User: An exposed phenylalanine sits among the loops of this target, a pentapeptide repeat-containing protein from Rothia. I have it paired with a 69-residue minibinder.

Target: ASFEGNAGFFRSSFGGNASFFRADFAGVTEFREAVFEGHAGFDAATFYGDAYFSRATFEGLAGFRDAAFEAGAEFYGASFVQTADFCDSSFVKSPPLFVAEGADSGEMRRARFATLSTGSEATGQEAHNFAVYEGSQPIPLGTARLNGVGCRIPVGAVLFDPASWDERQKGYTRMSEPAQ

Starting binder: SAVERFRRLRSVEDREAFADRFLEYLFFYRHGDPESSESFNGFEPLSPEEERRLWEEVKEFLRELRRKR

Backbone model:
């Protein structure tokens, strides 16, 4: 698919799988506060303008394998409830932002990655994949731990326990310290 | 093998169609898409090594297409 101008999906809700495989986004791409209830695939897509995924919720798989970000890419405050896959992605001009300070509150808005409890014995086991393409700007990674599970995620991002959802708070109550 | 099948395709259109089916296989089959079967999009279940090798070939092809745009 091709999006000639800006693509606006601010606060949109996608009830099924959303596929943008190999899509070209010529202008600004707006997914801030979007909710992807199914799997969201952007594999091999090209984002020529700034790409805003801040505070989006990915309840299914989030695929960015071989995606190319030619301008800025923002994921701060986004929640990744299942695997987030940035394998071989490219950030051409600058690293993507997974953490930013909130303008009104001053609080840090950190991307959140679910712990994927598949095995606790594997040191360096990758529940999420941030191995960018060789020519990309890097995703600086740190280690965060939650419930005995260590995970390499972007520096300053946090792990969360998907089983800790609290309906009264409309949020997750168990989170790690920020990855360092 | 799946790598050999990809390598034998000569037209850009055939390689693109193959790549599209492979992207769907990687995303939906490998991560538990609701319609799991023994084969998906013309792919029998691939070993991790077969997937890695095919991905390297398909990735380079897709990148070449983007460079020509």
């Amino acid at each position: 698919a091709s999006f000639e101008g800006n693509a606006g999906f601010f606060r949109s809700s996608f009830g099924g799988n959303a596929s943008f495989f190999r899509a070209d986004f010529a202008g600004v791409t707006e997914f801030r506060e979007a909710v992807f209830e199914g799997h969201a695939g952007f594999d091999a897509a090209t984002f020529y303008g700034d790409a805003y995924f801040s505070r989006a919720t990915f309840e299914g798989l989030a695929g960015f394998r071989d995606a190319a970000f030619e301008a800025g890419a923002e994921f701060y405050g986004a929640s990744f409830v299942q695997t987030a896959d940035f394998c071989d992605s490219s950030f051409v001009k600058s690293p993507p932002l997974f953490v930013a300070e909130g303008a009104d509150s001053g609080e840090m808005r950190r991307a959140r990655f679910a712990t994927l409890s598949t095995g606790s014995e594997a040191t360096g086991q990758e529940a999420h994949n941030f191995a960018v393409y060789e020519g990309s700007q890097p995703i600086p990674l740190g280690t965060a731990r939650l419930n005995g599970v260590g995970c390499r995620i972007p520096v300053g991002a946090v792990l969360f326990d998907p089983a800790s959802w609290d309906e009264r708070q409309k949020g997750y109550t168990r989170m790690s310290e920020p990855a360092q | 093998s799946a790598v050999e099948r990809f390598r034998r395709l000569r037209s850009v259109e055939d390689r693109e169609a193959f790549a599209d089916r492979f992207l769907e296989y990687l995303f939906f089959y490998r991560h538990g898409d609701p319609e799991s079967s023994e084969s998906f999009n013309g792919f029998e279940p691939l070993s991790p090594e077969e997937e890695r090798r095919l991905w390297e070939e398909v990735k380079e092809f897709l990148r070449e297409l983007r460079r020509k745009r």

How do they meet?

Expert: The structures and binding outcomes here are all computed, with nothing measured. The binder's helix 2 lies across that ring, target Phe21, and neighbouring Arg22, while helix 3 faces target Arg65, Asp66 and Asp88. Each step is compared with the parent sequence, meaning the best design up to then.

User: Explain what G32E does to binding.

Expert: It leaves predicted binding about unchanged. In the loop after helix 2, binder Gly32 has no steady contact, while glutamate hydrogen-bonds to target His39. That bond apparently adds little, and the parent sequence stays.

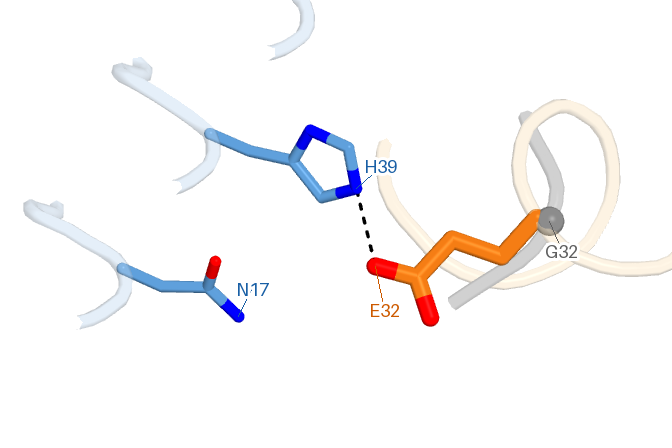
G32E near target Asn17 and His39, with the old side chain gray, the new one orange and target residues blue. Each close-up shows one of several predicted models, with close polar atoms joined by dashes; the discussion ignores those that don't recur across predictions.

User: If the parent sequence acquires K59N and E60K in helix 3, which way does binding move?

Expert: Sharply downward in the prediction, so neither is kept. Binder Lys59 forms a salt bridge with target Asp88, while Glu60 only grazes target Tyr133. The variant cannot be placed reliably. Losing the bridge is a plausible cause, though the substitutions aren't separated.

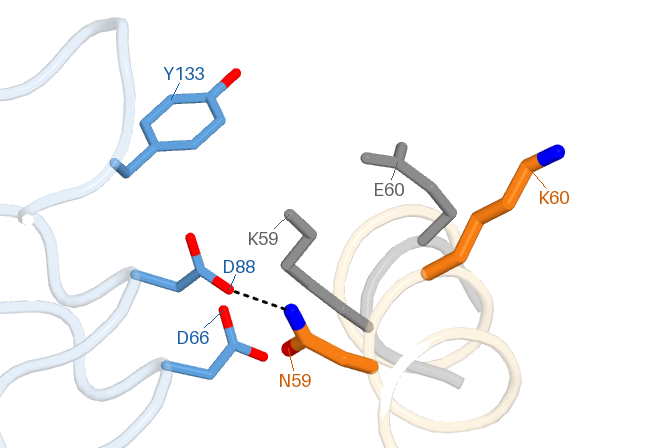
K59N and E60K with target Asp66, Asp88 and Tyr133.

User: Can I order F27S without worrying about losing binding?

Expert: Going by the prediction, yes: binding should improve, and this becomes the parent sequence. Binder Phe27, in helix 2, spreads over target Phe21, His39, Ala40, Gly41, Leu61 and Gly63. Serine keeps Phe21 and hydrogen-bonds to target Arg65, while binder Leu23 and Phe28 reach target Asp43 and Ser19, respectively. Perhaps the large ring crowds this spot.

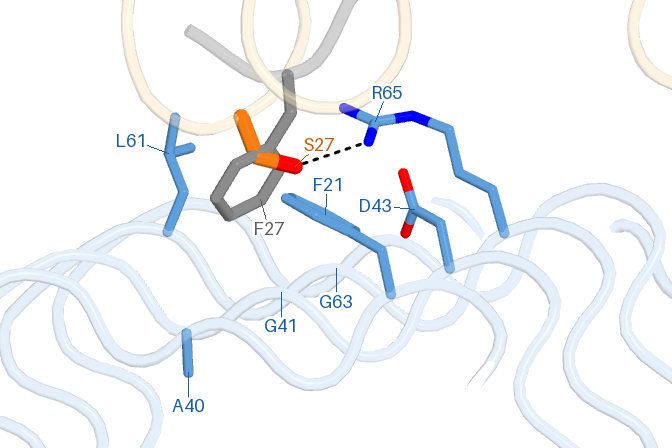
F27S amid target Phe21, Leu61 and Arg65.

User: Imagine a version differing only by S27V, G32E, K59R and K68A. How does its affinity compare?

Expert: Predicted affinity is higher, and all four carry forward. Binder Val27 gives up the Arg65 hydrogen bond but stays against target Phe21. Arg59 keeps lysine's contacts with target Asp66 and Asp88 and extends to Tyr133. Binder positions 32 and 68 make no steady contact before or after. No single substitution can take the credit.

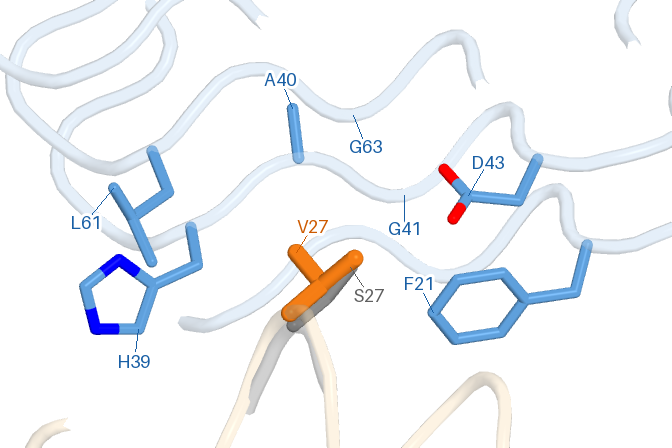
S27V near target Phe21, His39 and Leu61.

User: Label E24Y with W55Q as gain, loss or neutral.

Expert: A large predicted loss, so both are dropped. Binder Glu24, in helix 2, rests on target Phe21. Trp55, in helix 3, covers target Arg65 and Asp66 and hydrogen-bonds to Asp88. No dependable complex emerges for the variant, possibly because glutamine cannot replace that broad ring.

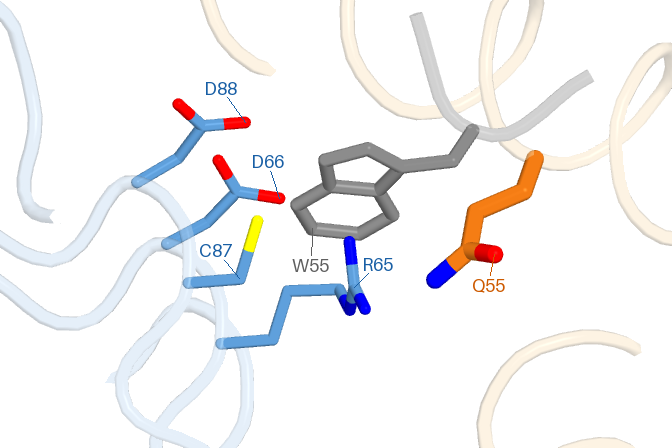
W55Q beside target Arg65, Asp66 and Asp88.

User: Is the binder worse after P48Y and R66W?

Expert: Yes, it is predicted to bind far worse, and the parent sequence stands. In helix 3, binder Pro48 only brushes target Gln125, but Arg66 bridges to target Asp66 and hydrogen-bonds to the Ala44 backbone. The variant's placement is uncertain. Tryptophan removes a charge that presumably suits this acidic patch, although Tyr48 may contribute.

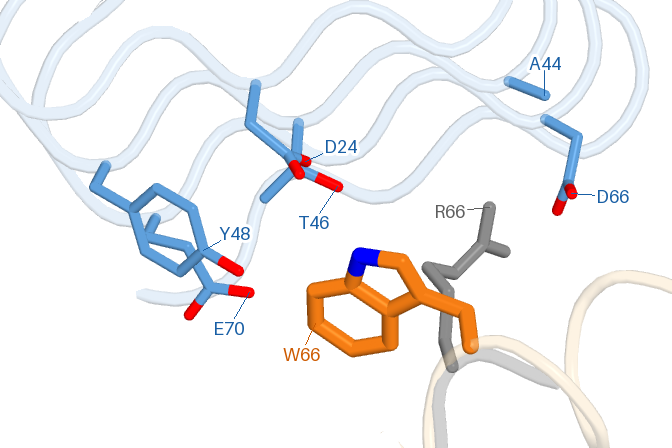
R66W, overlaid on the earlier pose, with target Ala44, Thr46 and Asp66.

User: What do V27G, F28Q, E60F and R63I do together?

Expert: They severely impair predicted binding and are discarded. Binder Val27 and Phe28 both touch target Phe21, with Phe28 also reaching Asn17, Ala18, Ser19 and His39. Binder Arg63 bridges to target Asp66, whereas Glu60 is peripheral. With both helices altered and no trustworthy pose, the cause can't be narrowed down.

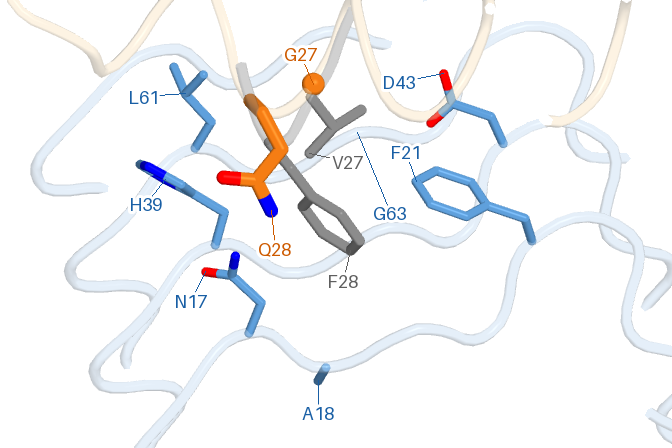
F28Q and V27G, overlaid on the earlier pose, near target Asn17, Phe21 and His39.

User: Where does binding go with L23W and P48L?

Expert: Steeply down, as modelled, so neither stays. Binder Leu23, in helix 2, lies against target Phe21, Arg22 and Asp43. Tryptophan leaves Arg22, adds Ser19 and Gly41, and hydrogen-bonds to Asp43, but the pose shifts and binder Glu24 and Val27 lose Phe21. Leu48 makes no steady contact. The bulky ring may be displacing the helix.

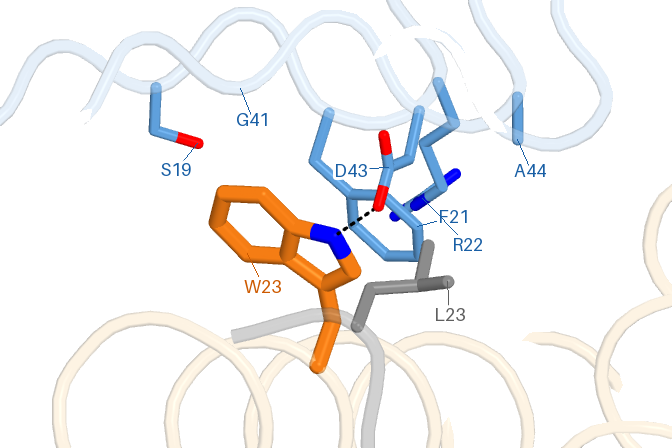
L23W among target Ser19, Phe21, Arg22 and Asp43.

User: Are D20I and L23F safe to order?

Expert: No, predicted binding falls a long way, and they are set aside. In helix 2, binder Asp20's salt bridge to target Arg22 becomes a simple nonpolar contact. Phe23 keeps target Phe21 and Asp43 but trades Arg22 for Ala44. Both substitutions disturb how Arg22 is held, which may outweigh the new hydrogen bonds from helix 3.

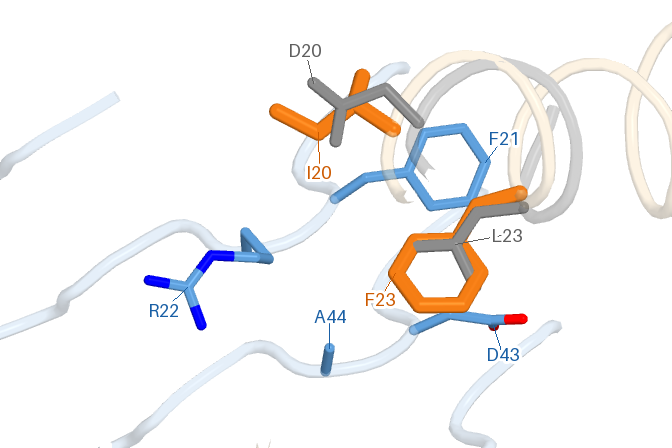
L23F and D20I with target Phe21, Arg22, Asp43 and Ala44.

User: How does affinity compare with L26E, V27I, H31P and S37P?

Expert: Computed affinity is much lower, so the parent sequence remains. Binder Leu26, in helix 2, leans on target Arg65. Glutamate forms a salt bridge there but also approaches target Asp43, a possible repulsion. Ile27 adds target Leu61 to Phe21, and loop positions 31 and 37 stay off the interface. The new bridge doesn't rescue the combination.

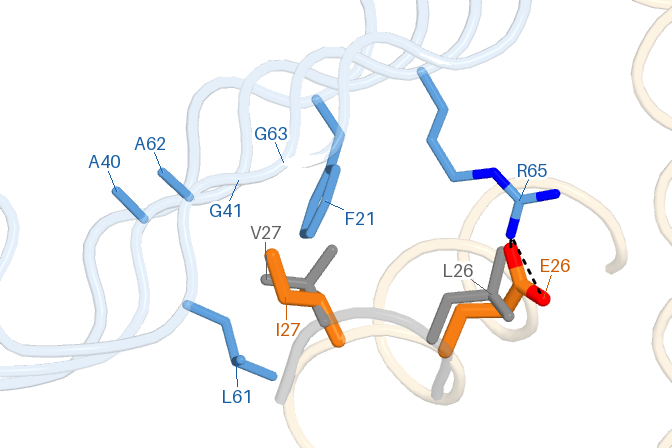
V27I and L26E near target Phe21, Leu61 and Arg65.

User: Gain, loss or neutral for P48K, R59E, R63I and R66V?

Expert: A heavy predicted loss, and none is kept. Binder Pro48 is marginal, but Arg59 pairs with target Asp88, and Arg63 and Arg66 with target Asp66. The variant finds no convincing pose. Stripping these positive charges and facing an aspartate with glutamate probably spoils the electrostatic match.

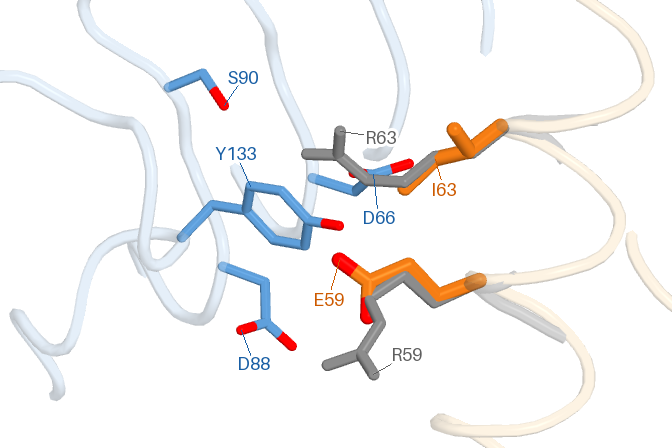
R59E and R63I, overlaid on the earlier pose, with target Asp66, Asp88, Ser90 and Tyr133.

User: Does R63M alone make a worse binder?

Expert: Yes, predicted binding is worse, so arginine stays. Binder Arg63 bridges to target Asp66, hydrogen-bonds to Ser90 and lies against Tyr133. Methionine hardly reaches Asp66, and a new bridge to it from binder Arg59 doesn't make up the difference. This isolated substitution suggests that the charged, hydrogen-bonding tip matters.

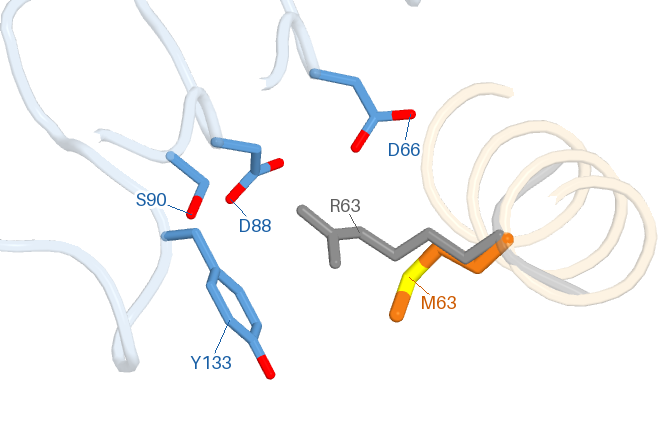
R63M facing target Asp66, Ser90 and Tyr133.

User: Explain the effect of H31P with E60D.

Expert: They enhance predicted binding and join the parent sequence. Binder position 31 has no steady contact either way, and Asp60 loses glutamate's faint touch on target Tyr133, so direct contacts don't explain it. Elsewhere, binder Glu16, Val27 and Arg30 gain contacts with target Arg22, Leu61 and His39, respectively, and Arg30 no longer sits near the like-charged target Arg65. Proline might help by shaping the loop.

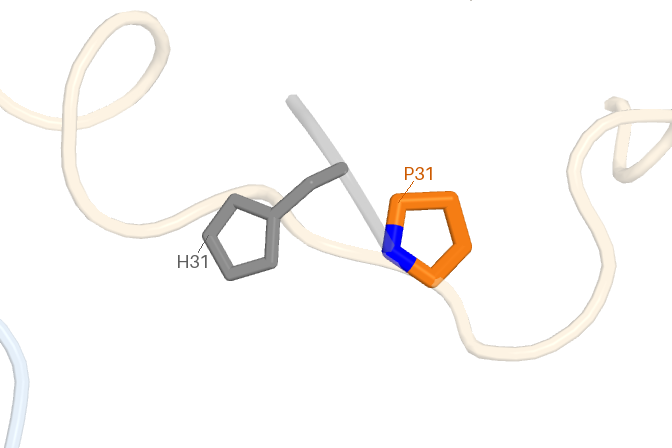
H31P, with the old binder overlaid on the new pose and no target residue close enough to draw.

User: Suppose it acquires F28M and L62Y. Which direction then?

Expert: Far downward, by prediction, and both are dropped. Binder Met28 keeps phenylalanine's contacts with target Asn17, Phe21 and His39 but loses Ser19. In helix 3, Tyr62 touches target Arg22 as leucine does and adds Ala44, while binder Leu23 loses Arg22. A lost ring at 28 or crowding at 62 could be responsible.

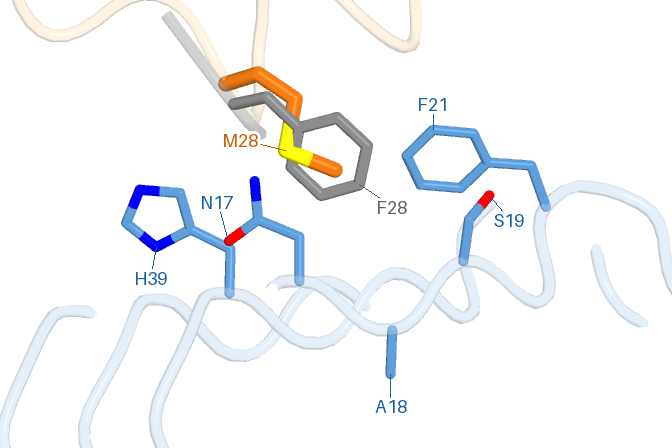
F28M against target Asn17, Ser19, Phe21 and His39.

User: Can I order E16R, R30M, R59Q and R66K without risking binding?

Expert: No, binding is expected to drop greatly, so the parent sequence holds. Binder Glu16, Arg59 and Arg66 form salt bridges with target Arg22, Asp88 and Asp66, respectively, and Arg30 touches target His39. The variant's pose is unresolved. Arg16 would confront a like charge and Gln59 cannot form a salt bridge, both plausible costs.

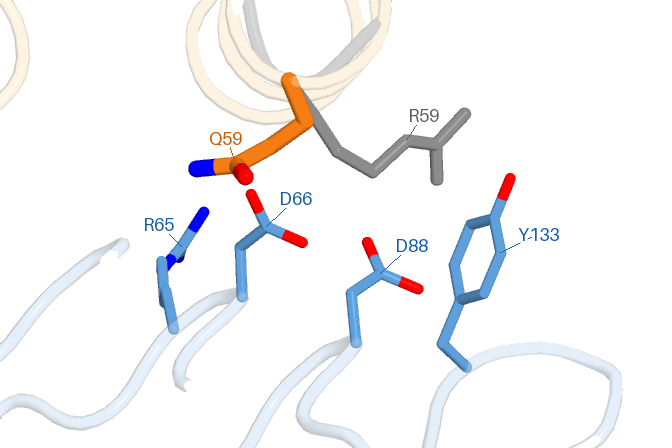
R59Q, overlaid on the earlier pose, near target Asp66, Asp88 and Tyr133.

User: How would a version with L26W and V27T compare?

Expert: Its modelled affinity is lower, and it isn't adopted. Binder Trp26 meets target Arg65 as leucine does. Thr27 retains target Phe21 and Leu61 and adds a hydrogen bond to Arg65. However, binder Arg30 moves near that arginine and binder Glu51 loses its bridge to it, so its surroundings may be less favorable overall.

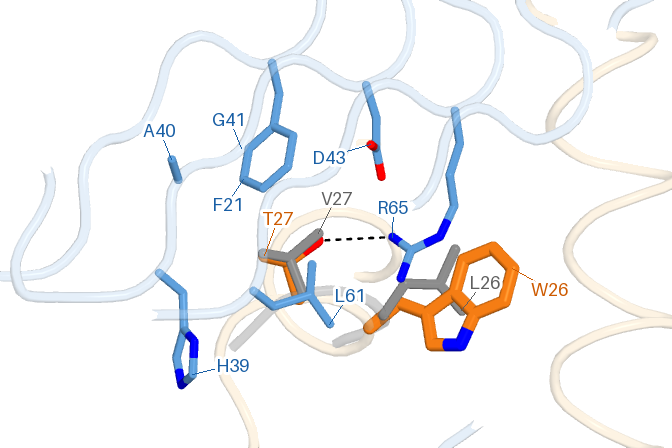
V27T and L26W with target Phe21, Leu61 and Arg65.

User: How do you label V27I with A68R?

Expert: A predicted loss, so neither carries forward. Binder Ile27 keeps target Phe21 but swaps Leu61 for His39, while binder Phe28 loses target Ser19 and the Glu51 bridge disappears. Position 68 stays clear of the target. Isoleucine may be a little too large, though it isn't tested alone.

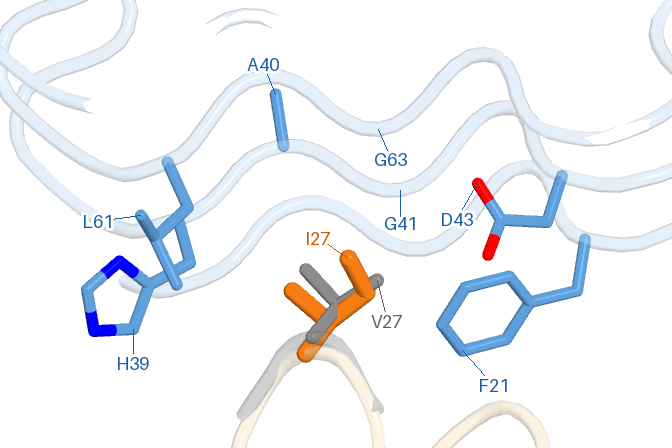
V27I near target Phe21, His39 and Leu61.

User: Is the binder worse after E51L?

Expert: No, it is predicted to bind about the same, and the parent sequence is retained. Binder Glu51, in helix 3, bridges to target Arg65, which leucine only skims. Meanwhile binder Arg66 gains hydrogen bonds to target Thr46 and the Asp66 backbone. The bridge seems dispensable, so losing it is unlikely to explain the earlier declines by itself.

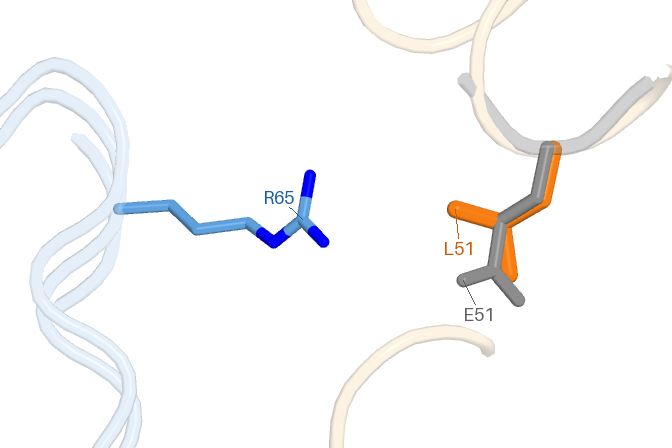
E51L beside target Arg65.

User: Which design is best overall?

Expert: The one carrying F27V, H31P, G32E, K59R, E60D and K68A. Its predicted binding is far better than the starting binder's, with a confidently modelled interface.

Final binder: SAVERFRRLRSVEDREAFADRFLEYLVFYRPEDPESSESFNGFEPLSPEEERRLWEEVRDFLRELRRAR

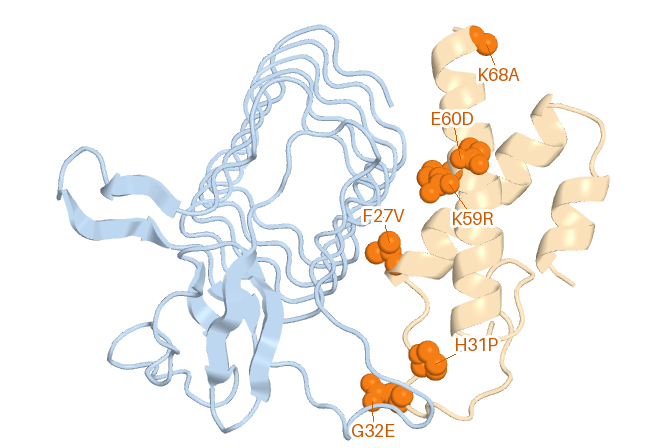
The whole final complex, target pale blue and binder pale orange, with side chains that differ from the start as orange spheres.

User: What does this target want from a binder?

Expert: Around target Phe21, the predictions favor a compact residue at binder position 27, with serine preferred to phenylalanine and valine in the best design, flanked by Leu23 and Phe28. For target Arg22, they favor acidic Glu16 and Asp20, with Leu62 alongside. Across target Arg65, Asp66 and Asp88, they favor Leu26, the broad ring of Trp55, and arginines at 59, 63 and 66. Arg63 has the clearest individual support, since most other preferences come from combined substitutions.

The predictions argue against large rings at binder positions 23 and 27, and against removing or reversing the charges facing target Arg22, Asp66 and Asp88. Polar contacts at binder positions 32 and 51 appear optional.